How does an antibody grip a surface crowded with arginines and histidines, interrupted by acidic side chains and a few hydrophobic ones? That is the problem posed by this site on MT3158, an uncharacterized protein from Mycobacterium tuberculosis. All structures and binding effects here are computed predictions, not laboratory measurements.

Target: MVRETRVRVARVYEDIDPDDGQRVLVDRIWPHGIRKDDQRVGIWCKDVAPSKELREWYHHQPERFDEFASRYQEELHDSAALAELRKLTGRSVVTPVTATRHVARSHAAVLAQLLNGR

Starting antibody Fv: VH: EVQLVESGGGLVKPGGSLRLSCAASGFTFSEYFMHWVRQTPEKRLEWVATISDTGRVSYFPDSVKGRFTISRDNAKNSLYLQMNSLRAEDTAVYYCARVLDYYMLPYIFAIDVWGQGTTVTVSS VL: DIVMTQTPLSLSVTPGQPASISCKSSQRLENSDGDTFLNWYLQKPGQSPQLLIYYLSFRYSGVPDRFSGSGSGTDFTLKISRVEAEDVGVYYCMQDYTDPFTFGGGTKVEIK

Folding the sequences together gives this model.
């Protein structure tokens, strides 16, 4: 039996949407000003985040998003962290959460597409 | 022509209150995190407060927590610092500060635009 | 709180000569991936501070390439390859690794 998964992404600095289900912080670095027990975060899955090299290469060049997404997916090949995240989607709606303001051009958007595509 | 203009500084007695304002222009204010940073008479720089772009998250060092409140009005492109229970050590030039915002995957809280500052003096 | 210590407190430089400013932190400013959260500002006489370098070594837009930042762990350096008259002022390092965000005490650069 396959459970339906809805594609969602969220910012940690915005209000929680009740439809988010299980929220998962997918950033390497804990967002400033957010307590460790804050409900905005849910689970912290830092090991799914992009490498430092990829983050530096991309960091202010949004026109590179398609190449970023391709290279990030290569980094996620055989990722135990991604596999664990996929297991969560079998139980509920999962919403990747990030601190970045530019959610649509972020790793969280890439993760949401991967989790939604079967 | 990115500008931050602070106002509301002045002389106040210990225990008093003061409200600082910062008018922003030349950029989309609602897209940026903001700081207040102060410079003491000894020329030391001290972070005072941060507020998120939406205004929903704010945070402070222990030295001012509970006494200072940061807020913003994005419709008016304005940032505020409410300072209560002022002490002599709060004497400083207060800068409105814009947080650098590139497409960073770890957040960086460097300051790319500083206002001209407004002077607060807390003295008997 | 992370204490940021700058040396020297001041330096006088002949125009066209290099300058080097040290900033040391009381604890490491890098995460396990090597991201390093150190910034440099210049405050020219009578002005507000301005950003030079962020994220250890990235030059802010419009900053001349004679400025460079480097370092690791707790030891950081700002270098000016050829000091010009416009470079006079007080230089501050800042860590944004963890709150409270903290600044160094400043290094005054003068032309002799």
């Amino acid at each position: 039996m396959v459970r339906e998964t809805r594609v969602r992404v969220a910012r940690v600095y915005e209000d929680i949407d009740p439809d988010d289900g299980q929220r998962v912080l997918v950033d390497r670095i804990w967002p400033h000003g957010i307590r460790k027990d804050d409900q905005r975060v849910g689970i912290w899955c830092k090991d799914v985040a992009p490498s430092k090299e990829l983050r530096e290469w991309y960091h202010h060049q949004p026109e590179r998003f398609d190449e970023f997404a391709s290279r990030y997916q290569e980094e996620l090949h055989d990722s135990a962290a991604l596999a664990e995240l996929r297991k969560l989607t079998g139980r509920s709606v999962v919403t990747p959460v990030t601190a970045t303001r530019h959610v649509a051009r972020s790793h969280a958007a890439v993760l949401a597409q991967l989790l939604n595509g079967r | 022509e990115v500008q931050l203009v602070e106002s509301g500084g002045g002389l106040v007695k210990p225990g008093g209150s003061l409200r600082l304002s910062c008018a922003a222009s030349g950029f989309t204010f609602s897209e940026y995190f903001m700081h207040w940073v102060r410079q003491t008479p000894e020329k030391r720089l001290e972070w005072v407060a941060t507020i998120s772009d939406t205004g929903r998250v704010s945070y402070f060092p222990d030295s001012v927590k509970g006494r200072f409140t940061i807020s913003r009005d994005n419709a008016k492109n304005s940032l505020y610092l409410q300072m209560n229970s002022l002490r002599a050590e709060d004497t400083a030039v207060y800068y409105c500060a814009r947080v650098l915002d590139y497409y960073m995957l770890p957040y960086i809280f460097a300051i790319d635009v500083w206002g001209q500052g407004t002077t607060v003096t807390v003295s008997s | 709180d992370i204490v940021m210590t700058q040396t020297p407190l001041s330096l006088s430089v002949t125009p066209g000569q290099p300058a080097s400013i040290s900033c040391k932190s009381s604890q490491r400013l890098e995460n396990s991936d090597g991201d390093t959260f150190l910034n440099w500002y210049l405050q020219k006489p009578g002005q507000s501070p301005q950003l030079l370098i962020y994220y250890l070594s990235f030059r802010y837009s419009g900053v001349p390439d004679r400025f460079s930042g480097s370092g690791s762990g707790t030891d950081f350096t700002l270098k000016i390859s050829r000091v010009e008259a416009e470079d006079v002022g007080v230089y501050y390092c800042m860590q944004d690794y963890t709150d409270p965000f903290t600044f160094g005490g400043g290094t005054k650069v003068e032309i002799k």

Numbering runs sequentially along each chain, without an antibody numbering scheme.

Trial 1. Heavy-chain Thr54 hydrogen-bonds to the backbone of target Tyr13. Briefly, what does T54Y do to binding?

Prediction: No appreciable effect, so the starting design stays. The tyrosine loses that bond and only grazes target Arg11. A new salt bridge from heavy-chain Asp53 to target Arg101 may compensate.

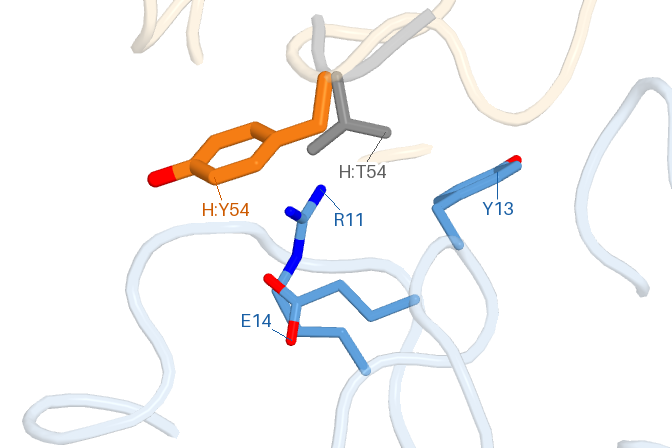
Heavy-chain T54Y, with the old side chain gray, the new one orange, and target Arg11, Tyr13 and Glu14 blue. Each close-up shows one of several predicted models, with close polar atoms joined by dashes; only those that persist from model to model count as bonds in the text.

Trial 2. Heavy-chain Val57 rests against target Tyr13, Gly33 and Ile34, and heavy-chain Phe109 against target His32. Should V57I + F109L be avoided?

Prediction: Not necessarily; the pair is neutral, though not kept. Both replacements retain those contacts, and isoleucine also reaches target Arg40. Similar hydrophobic side chains seem to do similar work.

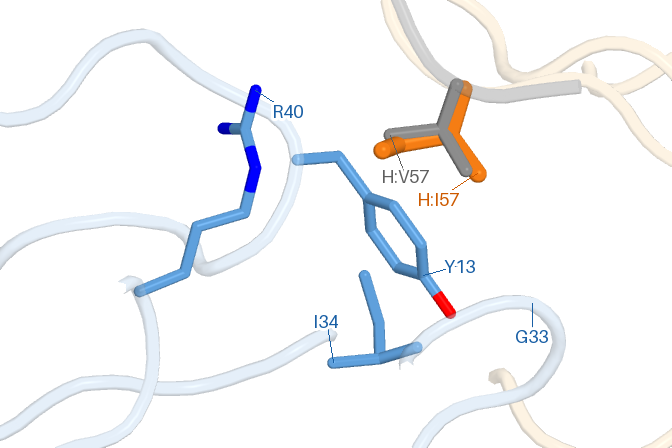
Heavy-chain V57I with target Tyr13, Gly33, Ile34 and Arg40.

Trial 3. Heavy-chain Met104, in CDR-H3, just brushes target His59. How does predicted affinity change with M104G?

Prediction: It rises, and the edit is kept. Glycine only skims target Arg55 and Tyr58, but heavy-chain Leu100 now meets target His60, and heavy-chain Tyr103 meets target Tyr58. The swap probably lets neighboring loop residues settle against the target.

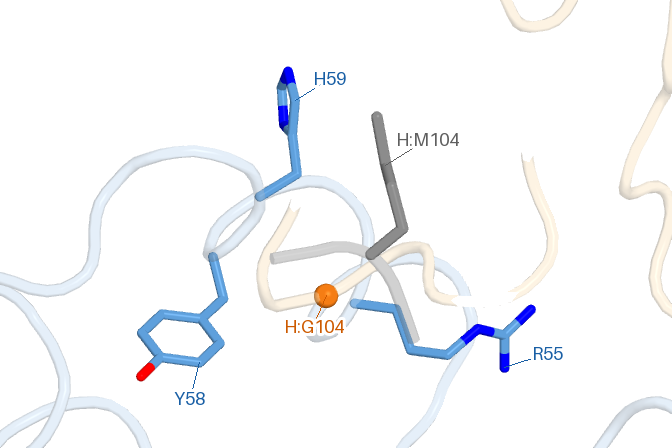
Heavy-chain M104G with target Arg55, Tyr58 and His59.

Trial 4. Heavy-chain Gly104 skims target Arg55 and Tyr58, while light-chain Leu56 has no lasting contact. Does heavy-chain G104M + light-chain L56D lose affinity?

Prediction: Yes, computed affinity falls below that of the best design so far, so Gly104 stays. Methionine now lies against target Pro50, Arg55, Tyr58, Phe68 and His107, but heavy-chain Leu100 and Asp101 lose contacts with target His60. The loop may be displaced, though the added aspartate could also be responsible.

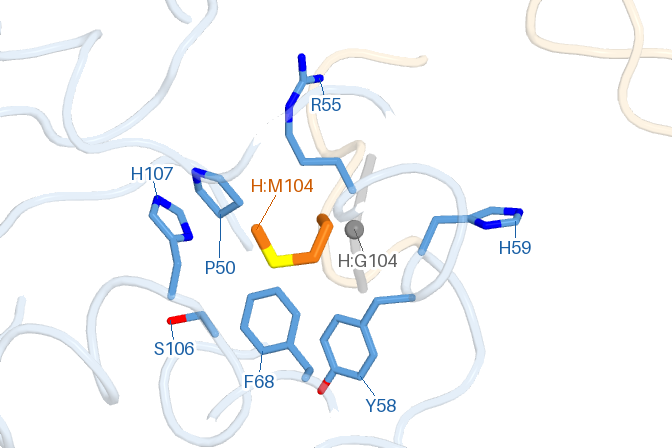
Heavy-chain G104M with target Pro50, Arg55, Tyr58, Phe68 and His107.

Trial 5. Heavy-chain Glu31 now only grazes target Arg101. How does E31D look for binding?

Prediction: Probably poor; modelled binding appears to deteriorate, and the edit is dropped. Aspartate makes a backbone hydrogen bond with target Arg101. Losing the bonds from heavy-chain Asp101 to target His60 and from light-chain Tyr54 to target His59 may outweigh it.

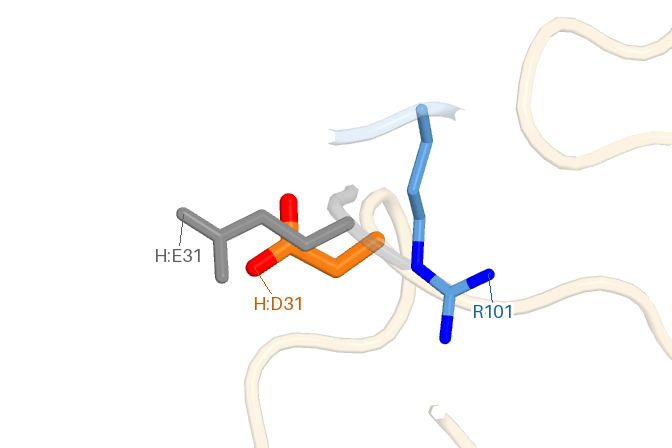
Heavy-chain E31D with target Arg101.

Trial 6. Heavy-chain Val57 contacts target Tyr13 and Ile34, and heavy-chain Tyr102 contacts target His60. Would V57E + Y102L compromise the binder's hold?

Prediction: Yes, the expected hold weakens, and neither edit is kept. Glutamate trades hydrophobic packing for a salt bridge to target Arg40, while leucine meets target His59 instead of His60. Either loss of packing could explain the decline.

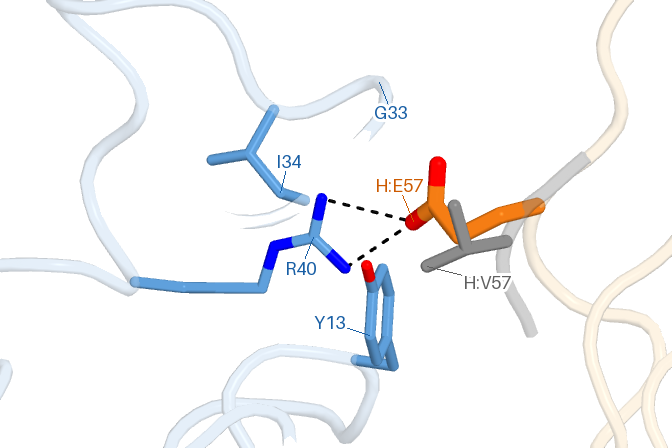
Heavy-chain V57E with target Tyr13, Gly33, Ile34 and Arg40.

Trial 7. Heavy-chain Leu100 touches target His60 and makes a backbone hydrogen bond with target Arg101; light-chain Tyr97 brushes target His32. What does heavy-chain L100A + light-chain Y97F do to binding?

Prediction: It improves computed binding, and both edits carry forward. Alanine keeps the backbone bond, phenylalanine still brushes His32, and heavy-chain Tyr107 gains a backbone hydrogen bond with that histidine. The loops may sit more comfortably, but neither edit can be credited alone.

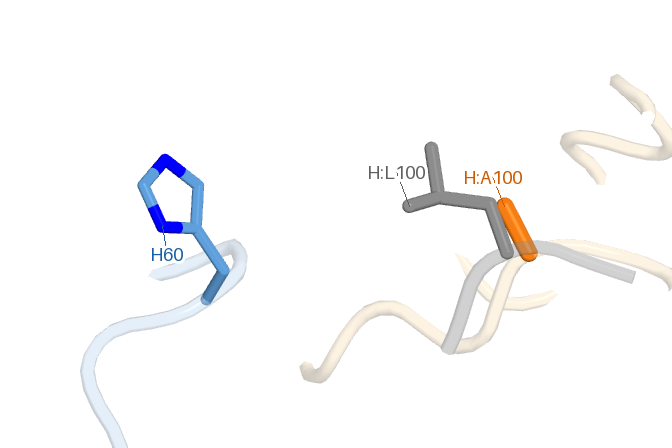
Heavy-chain L100A with target His60.

Trial 8. Heavy-chain Arg56 touches target Glu14 and forms a salt bridge with target Asp15. Heavy-chain Tyr107 rests on target Ile29 and hydrogen-bonds with target His32 and Arg55. Should R56M + Y107I be avoided?

Prediction: Yes, predicted binding drops. Methionine keeps the packing without the salt bridge, and isoleucine shifts to target Ala99 and Thr100 without the tyrosine's hydrogen bonds. Lost polar contacts at either position are a plausible cause.

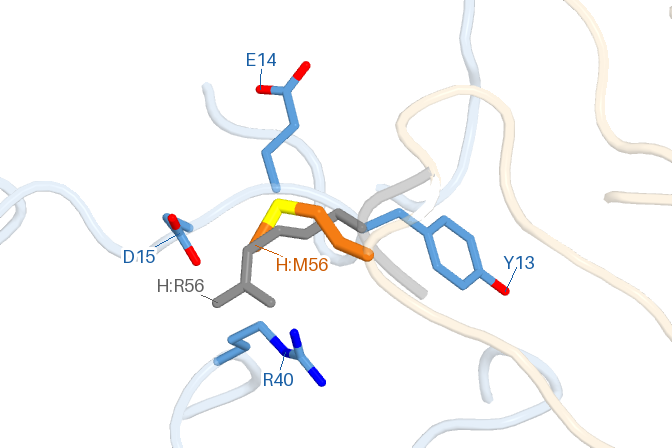
Heavy-chain R56M with target Tyr13, Glu14, Asp15 and Arg40.

Trial 9. Light-chain Asp33 forms a salt bridge with target Arg28, and light-chain Phe37 leans on target Ile29. How does predicted affinity respond to D33N + F37V?

Prediction: It falls slightly, and the pair is set aside. Asparagine still touches Arg28 but has no charge to pair with it, and the smaller valine loses steady contact. Either could account for the modest cost.

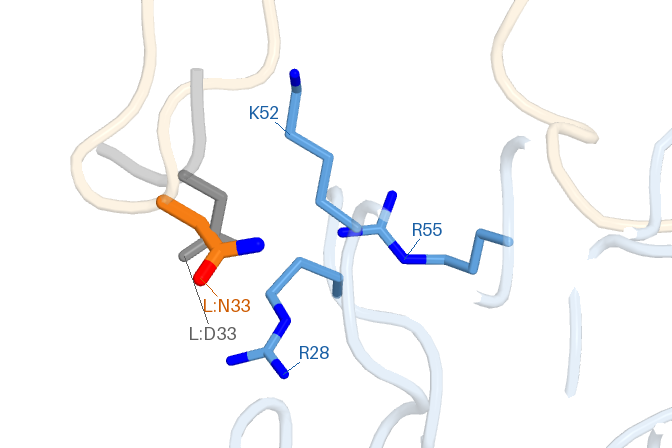
Light-chain D33N with target Arg28, Lys52 and Arg55.

Trial 10. Heavy-chain Glu31 still grazes target Arg101 with the trial 7 edits in place. Does the E31D variant of this design lose affinity?

Prediction: No, computed affinity is preserved, though the edit is not adopted. Aspartate gains a salt bridge and a backbone hydrogen bond with Arg101, while heavy-chain Phe33 loses contact with that arginine. The changes may cancel.

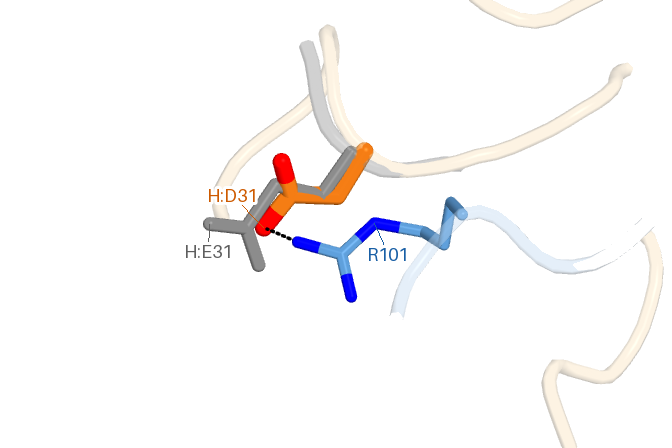
Heavy-chain E31D beside target Arg101.

Trial 11. Heavy-chain Phe33 lies against target Tyr13 and Arg101. How does F33Y look for binding?

Prediction: Very poor; modelled binding deteriorates sharply, and Phe33 stays. The variant cannot be placed reliably on the target, so its contacts offer no explanation. Perhaps the added hydroxyl finds neither room nor a hydrogen-bond partner.

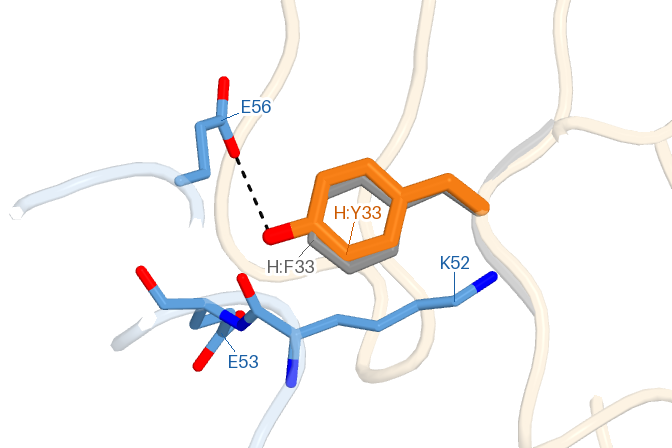
Heavy-chain F33Y, the old binder laid onto the new pose, with target Lys52, Glu53 and Glu56.

Trial 12. Heavy-chain Tyr103 nestles among target Tyr58, Pro62, His102 and Arg105, its backbone hydrogen-bonded to that of target His59. Would Y103G compromise the hold?

Prediction: Yes, the hold is expected to loosen, and the edit is discarded. Glycine retains the backbone bond but none of the packing, which suggests that the side chain itself contributes.

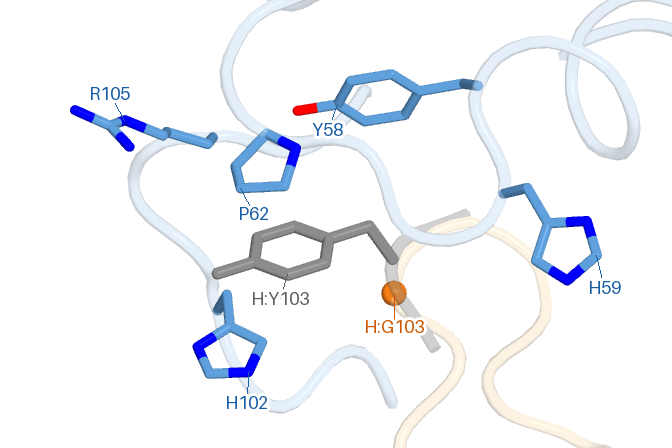
Heavy-chain Y103G with target Tyr58, His59, Pro62, His102 and Arg105.

Trial 13. Heavy-chain Asp101 forms a salt bridge with target Arg101 and a hydrogen bond with target His102; heavy-chain Tyr107 engages target Ile29, His32 and Arg55. What does D101E + Y107I do to binding?

Prediction: It greatly impairs predicted binding and is rejected. The longer glutamate keeps the salt bridge but loses the hydrogen bond, and isoleucine again moves to target Ala99 and Thr100. Y107I is a suspect shared with trial 8, although neither trial isolates it.

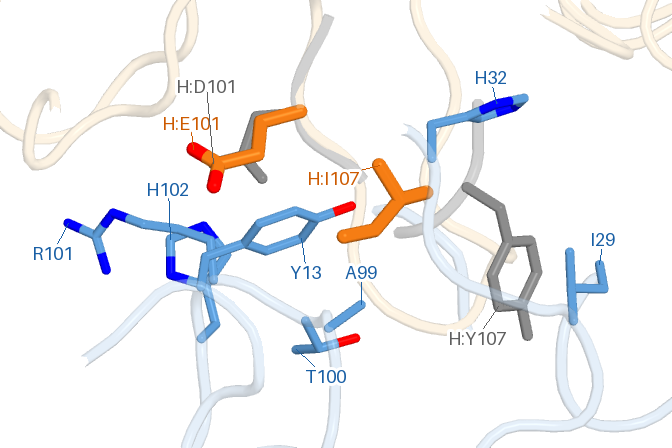
Heavy-chain D101E + Y107I with target Ile29, His32, Ala99, Thr100, Arg101 and His102.

Trial 14. Heavy-chain Leu105 lies along target Arg55 and His59. Should L105D be avoided?

Prediction: On balance, yes; computed binding slips slightly. Aspartate forms a salt bridge with Arg55, but heavy-chain Asp101 loses its own with target Arg101. One charge pair seems to come at the expense of another, and the leucine's packing goes too.

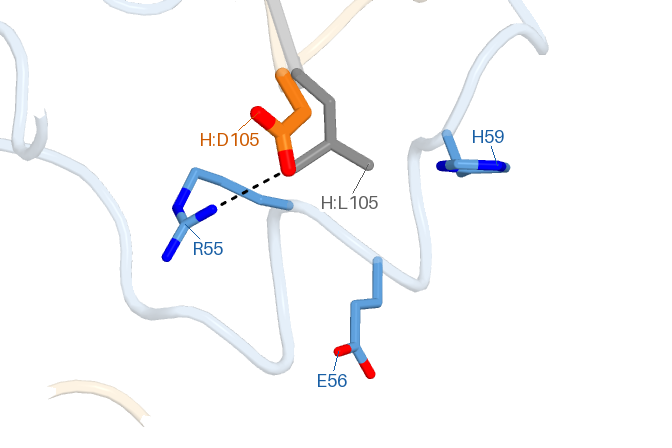
Heavy-chain L105D with target Arg55, Glu56 and His59.

Trial 15. Heavy-chain Tyr59 covers target His32 and Gly33, and heavy-chain Gly104 skims target Arg55 and Tyr58. How does predicted affinity change with Y59T + G104F?

Prediction: It holds steady, and the best design so far stands. Threonine hydrogen-bonds to His32, and phenylalanine settles against target Arg55 and His59. Heavy-chain position 104 can apparently accommodate bulk, though one edit may be offsetting the other.

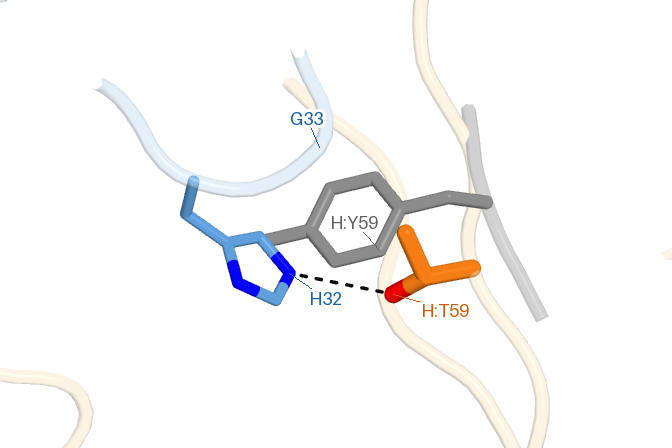
Heavy-chain Y59T with target His32 and Gly33.

Trial 16. Heavy-chain Arg56 touches target Glu14 and pairs its charge with target Asp15. Does the R56W variant lose affinity?

Prediction: No, modelled affinity is preserved, but the edit is not kept. Tryptophan rests on Asp15 without a salt bridge. That bridge therefore seems dispensable, which points further toward Y107I as the problem in trial 8.

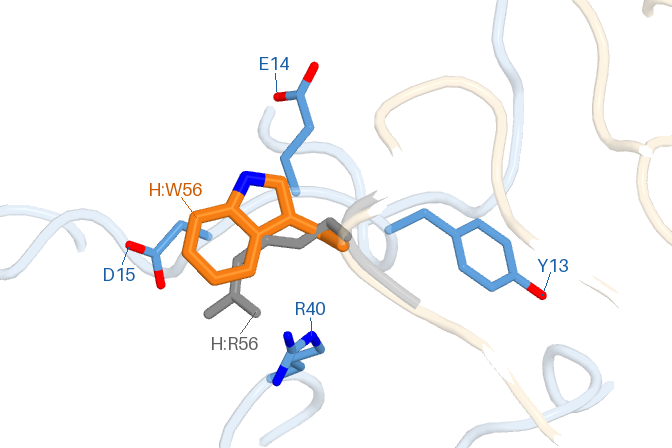
Heavy-chain R56W with target Tyr13, Glu14, Asp15 and Arg40.

Trial 17. Light-chain Pro100, in CDR-L3, makes no sustained contact with the target. How does P100S look for binding?

Prediction: Promising; predicted binding improves, and the edit is kept. Serine makes no steady contact either, but neighboring light-chain Asp99 now meets target His32. Heavy-chain Gly104 gains a backbone hydrogen bond with target His59, and heavy-chain Tyr107 settles against target Arg55. Removing proline's backbone constraint may let the loops adjust.

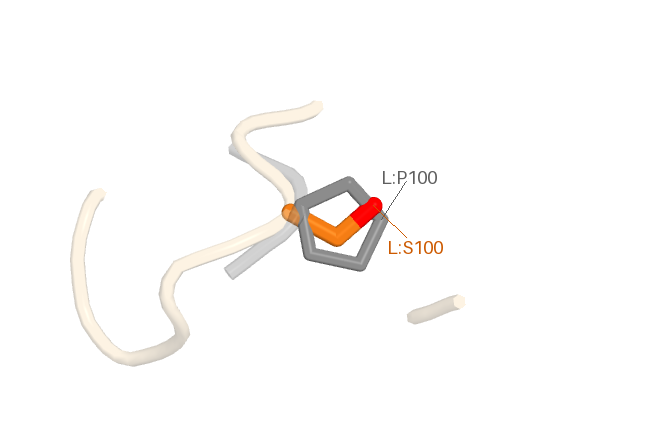
Light-chain P100S, with no target residue close enough to be drawn.

Trial 18. Heavy-chain Leu105 contacts target Arg55 and His59, and light-chain Phe97 brushes target His32. Would heavy-chain L105T + light-chain F97T compromise the hold?

Prediction: Yes, the computed hold weakens, and both edits are dropped. Heavy-chain Thr105 retains only Arg55, while light-chain Thr97 still brushes His32. Heavy-chain Gly104 and Tyr107 lose their backbone bonds to the target, suggesting a CDR-H3 shift that either edit could cause.

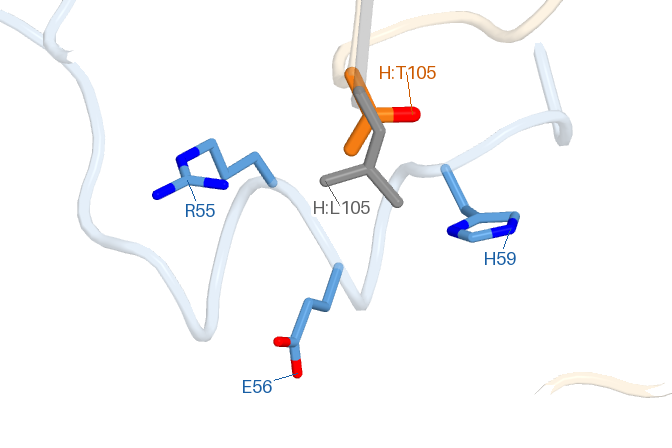
Heavy-chain L105T with target Arg55, Glu56 and His59.

Trial 19. Heavy-chain Glu31 grazes target Arg101, and heavy-chain Leu105 contacts target Arg55 and His59. What does E31G + L105D do to binding?

Prediction: No clear effect is expected, and the pair is not kept. Glycine still grazes Arg101, while aspartate now hydrogen-bonds to His59. Heavy-chain Asp101 again loses its salt bridge, but new bonds, including one from heavy-chain Thr54 to the backbone of target Tyr13, may compensate.

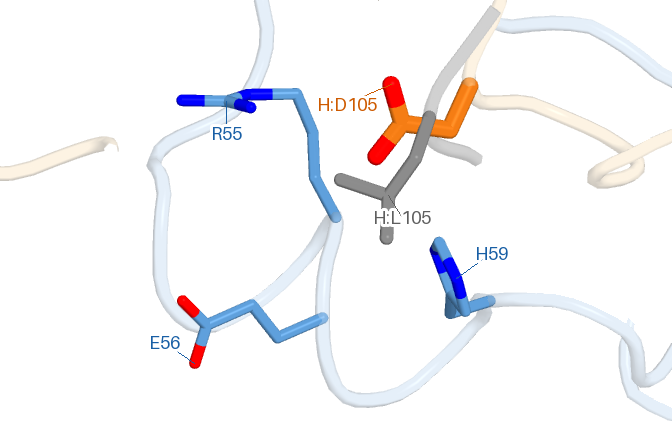
Heavy-chain L105D beside target Arg55, Glu56 and His59.

The best design overall carries heavy-chain L100A + M104G and light-chain Y97F + P100S. It is predicted to bind far better than the start, with a confidently modelled interface.

Final design: VH: EVQLVESGGGLVKPGGSLRLSCAASGFTFSEYFMHWVRQTPEKRLEWVATISDTGRVSYFPDSVKGRFTISRDNAKNSLYLQMNSLRAEDTAVYYCARVADYYGLPYIFAIDVWGQGTTVTVSS VL: DIVMTQTPLSLSVTPGQPASISCKSSQRLENSDGDTFLNWYLQKPGQSPQLLIYYLSFRYSGVPDRFSGSGSGTDFTLKISRVEAEDVGVYYCMQDFTDSFTFGGGTKVEIK

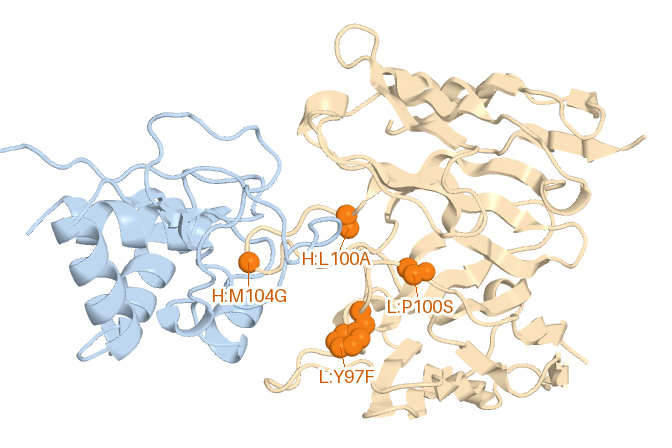
The whole final complex, with the target pale blue, the binder pale orange, and side chains that differ from the start as orange spheres.

What, then, does this target want from a binder? The predictions favor a CDR-H3 that combines aromatic packing with backbone hydrogen bonds to target His32, His59, His60 and Arg101. Heavy-chain Tyr103 supplies a ring among target Tyr58, Pro62, His102 and Arg105, and leucine is mildly preferred at heavy-chain 105. Outside that loop, heavy-chain Phe33 is strongly preferred to tyrosine against target Tyr13 and Arg101.

Paired edits suggest, less certainly, keeping heavy-chain Tyr107 against target Ile29 and Arg55, a short acid at heavy-chain 101, an aromatic at heavy-chain 102 and a hydrophobic side chain at heavy-chain 57. They lend weaker support to light-chain Asp33 and Phe37 opposite target Arg28 and Ile29. Heavy-chain 54 and 56 each tolerate a large aromatic replacement.

The predicted gains appear largely indirect: glycine at heavy-chain 104, serine at light-chain 100, and heavy-chain Ala100 together with light-chain Phe97 all bring new contacts by other residues. The predictions argue against stripping the central aromatics or trading hydrophobic packing for an extra salt bridge, even on a surface this rich in arginine.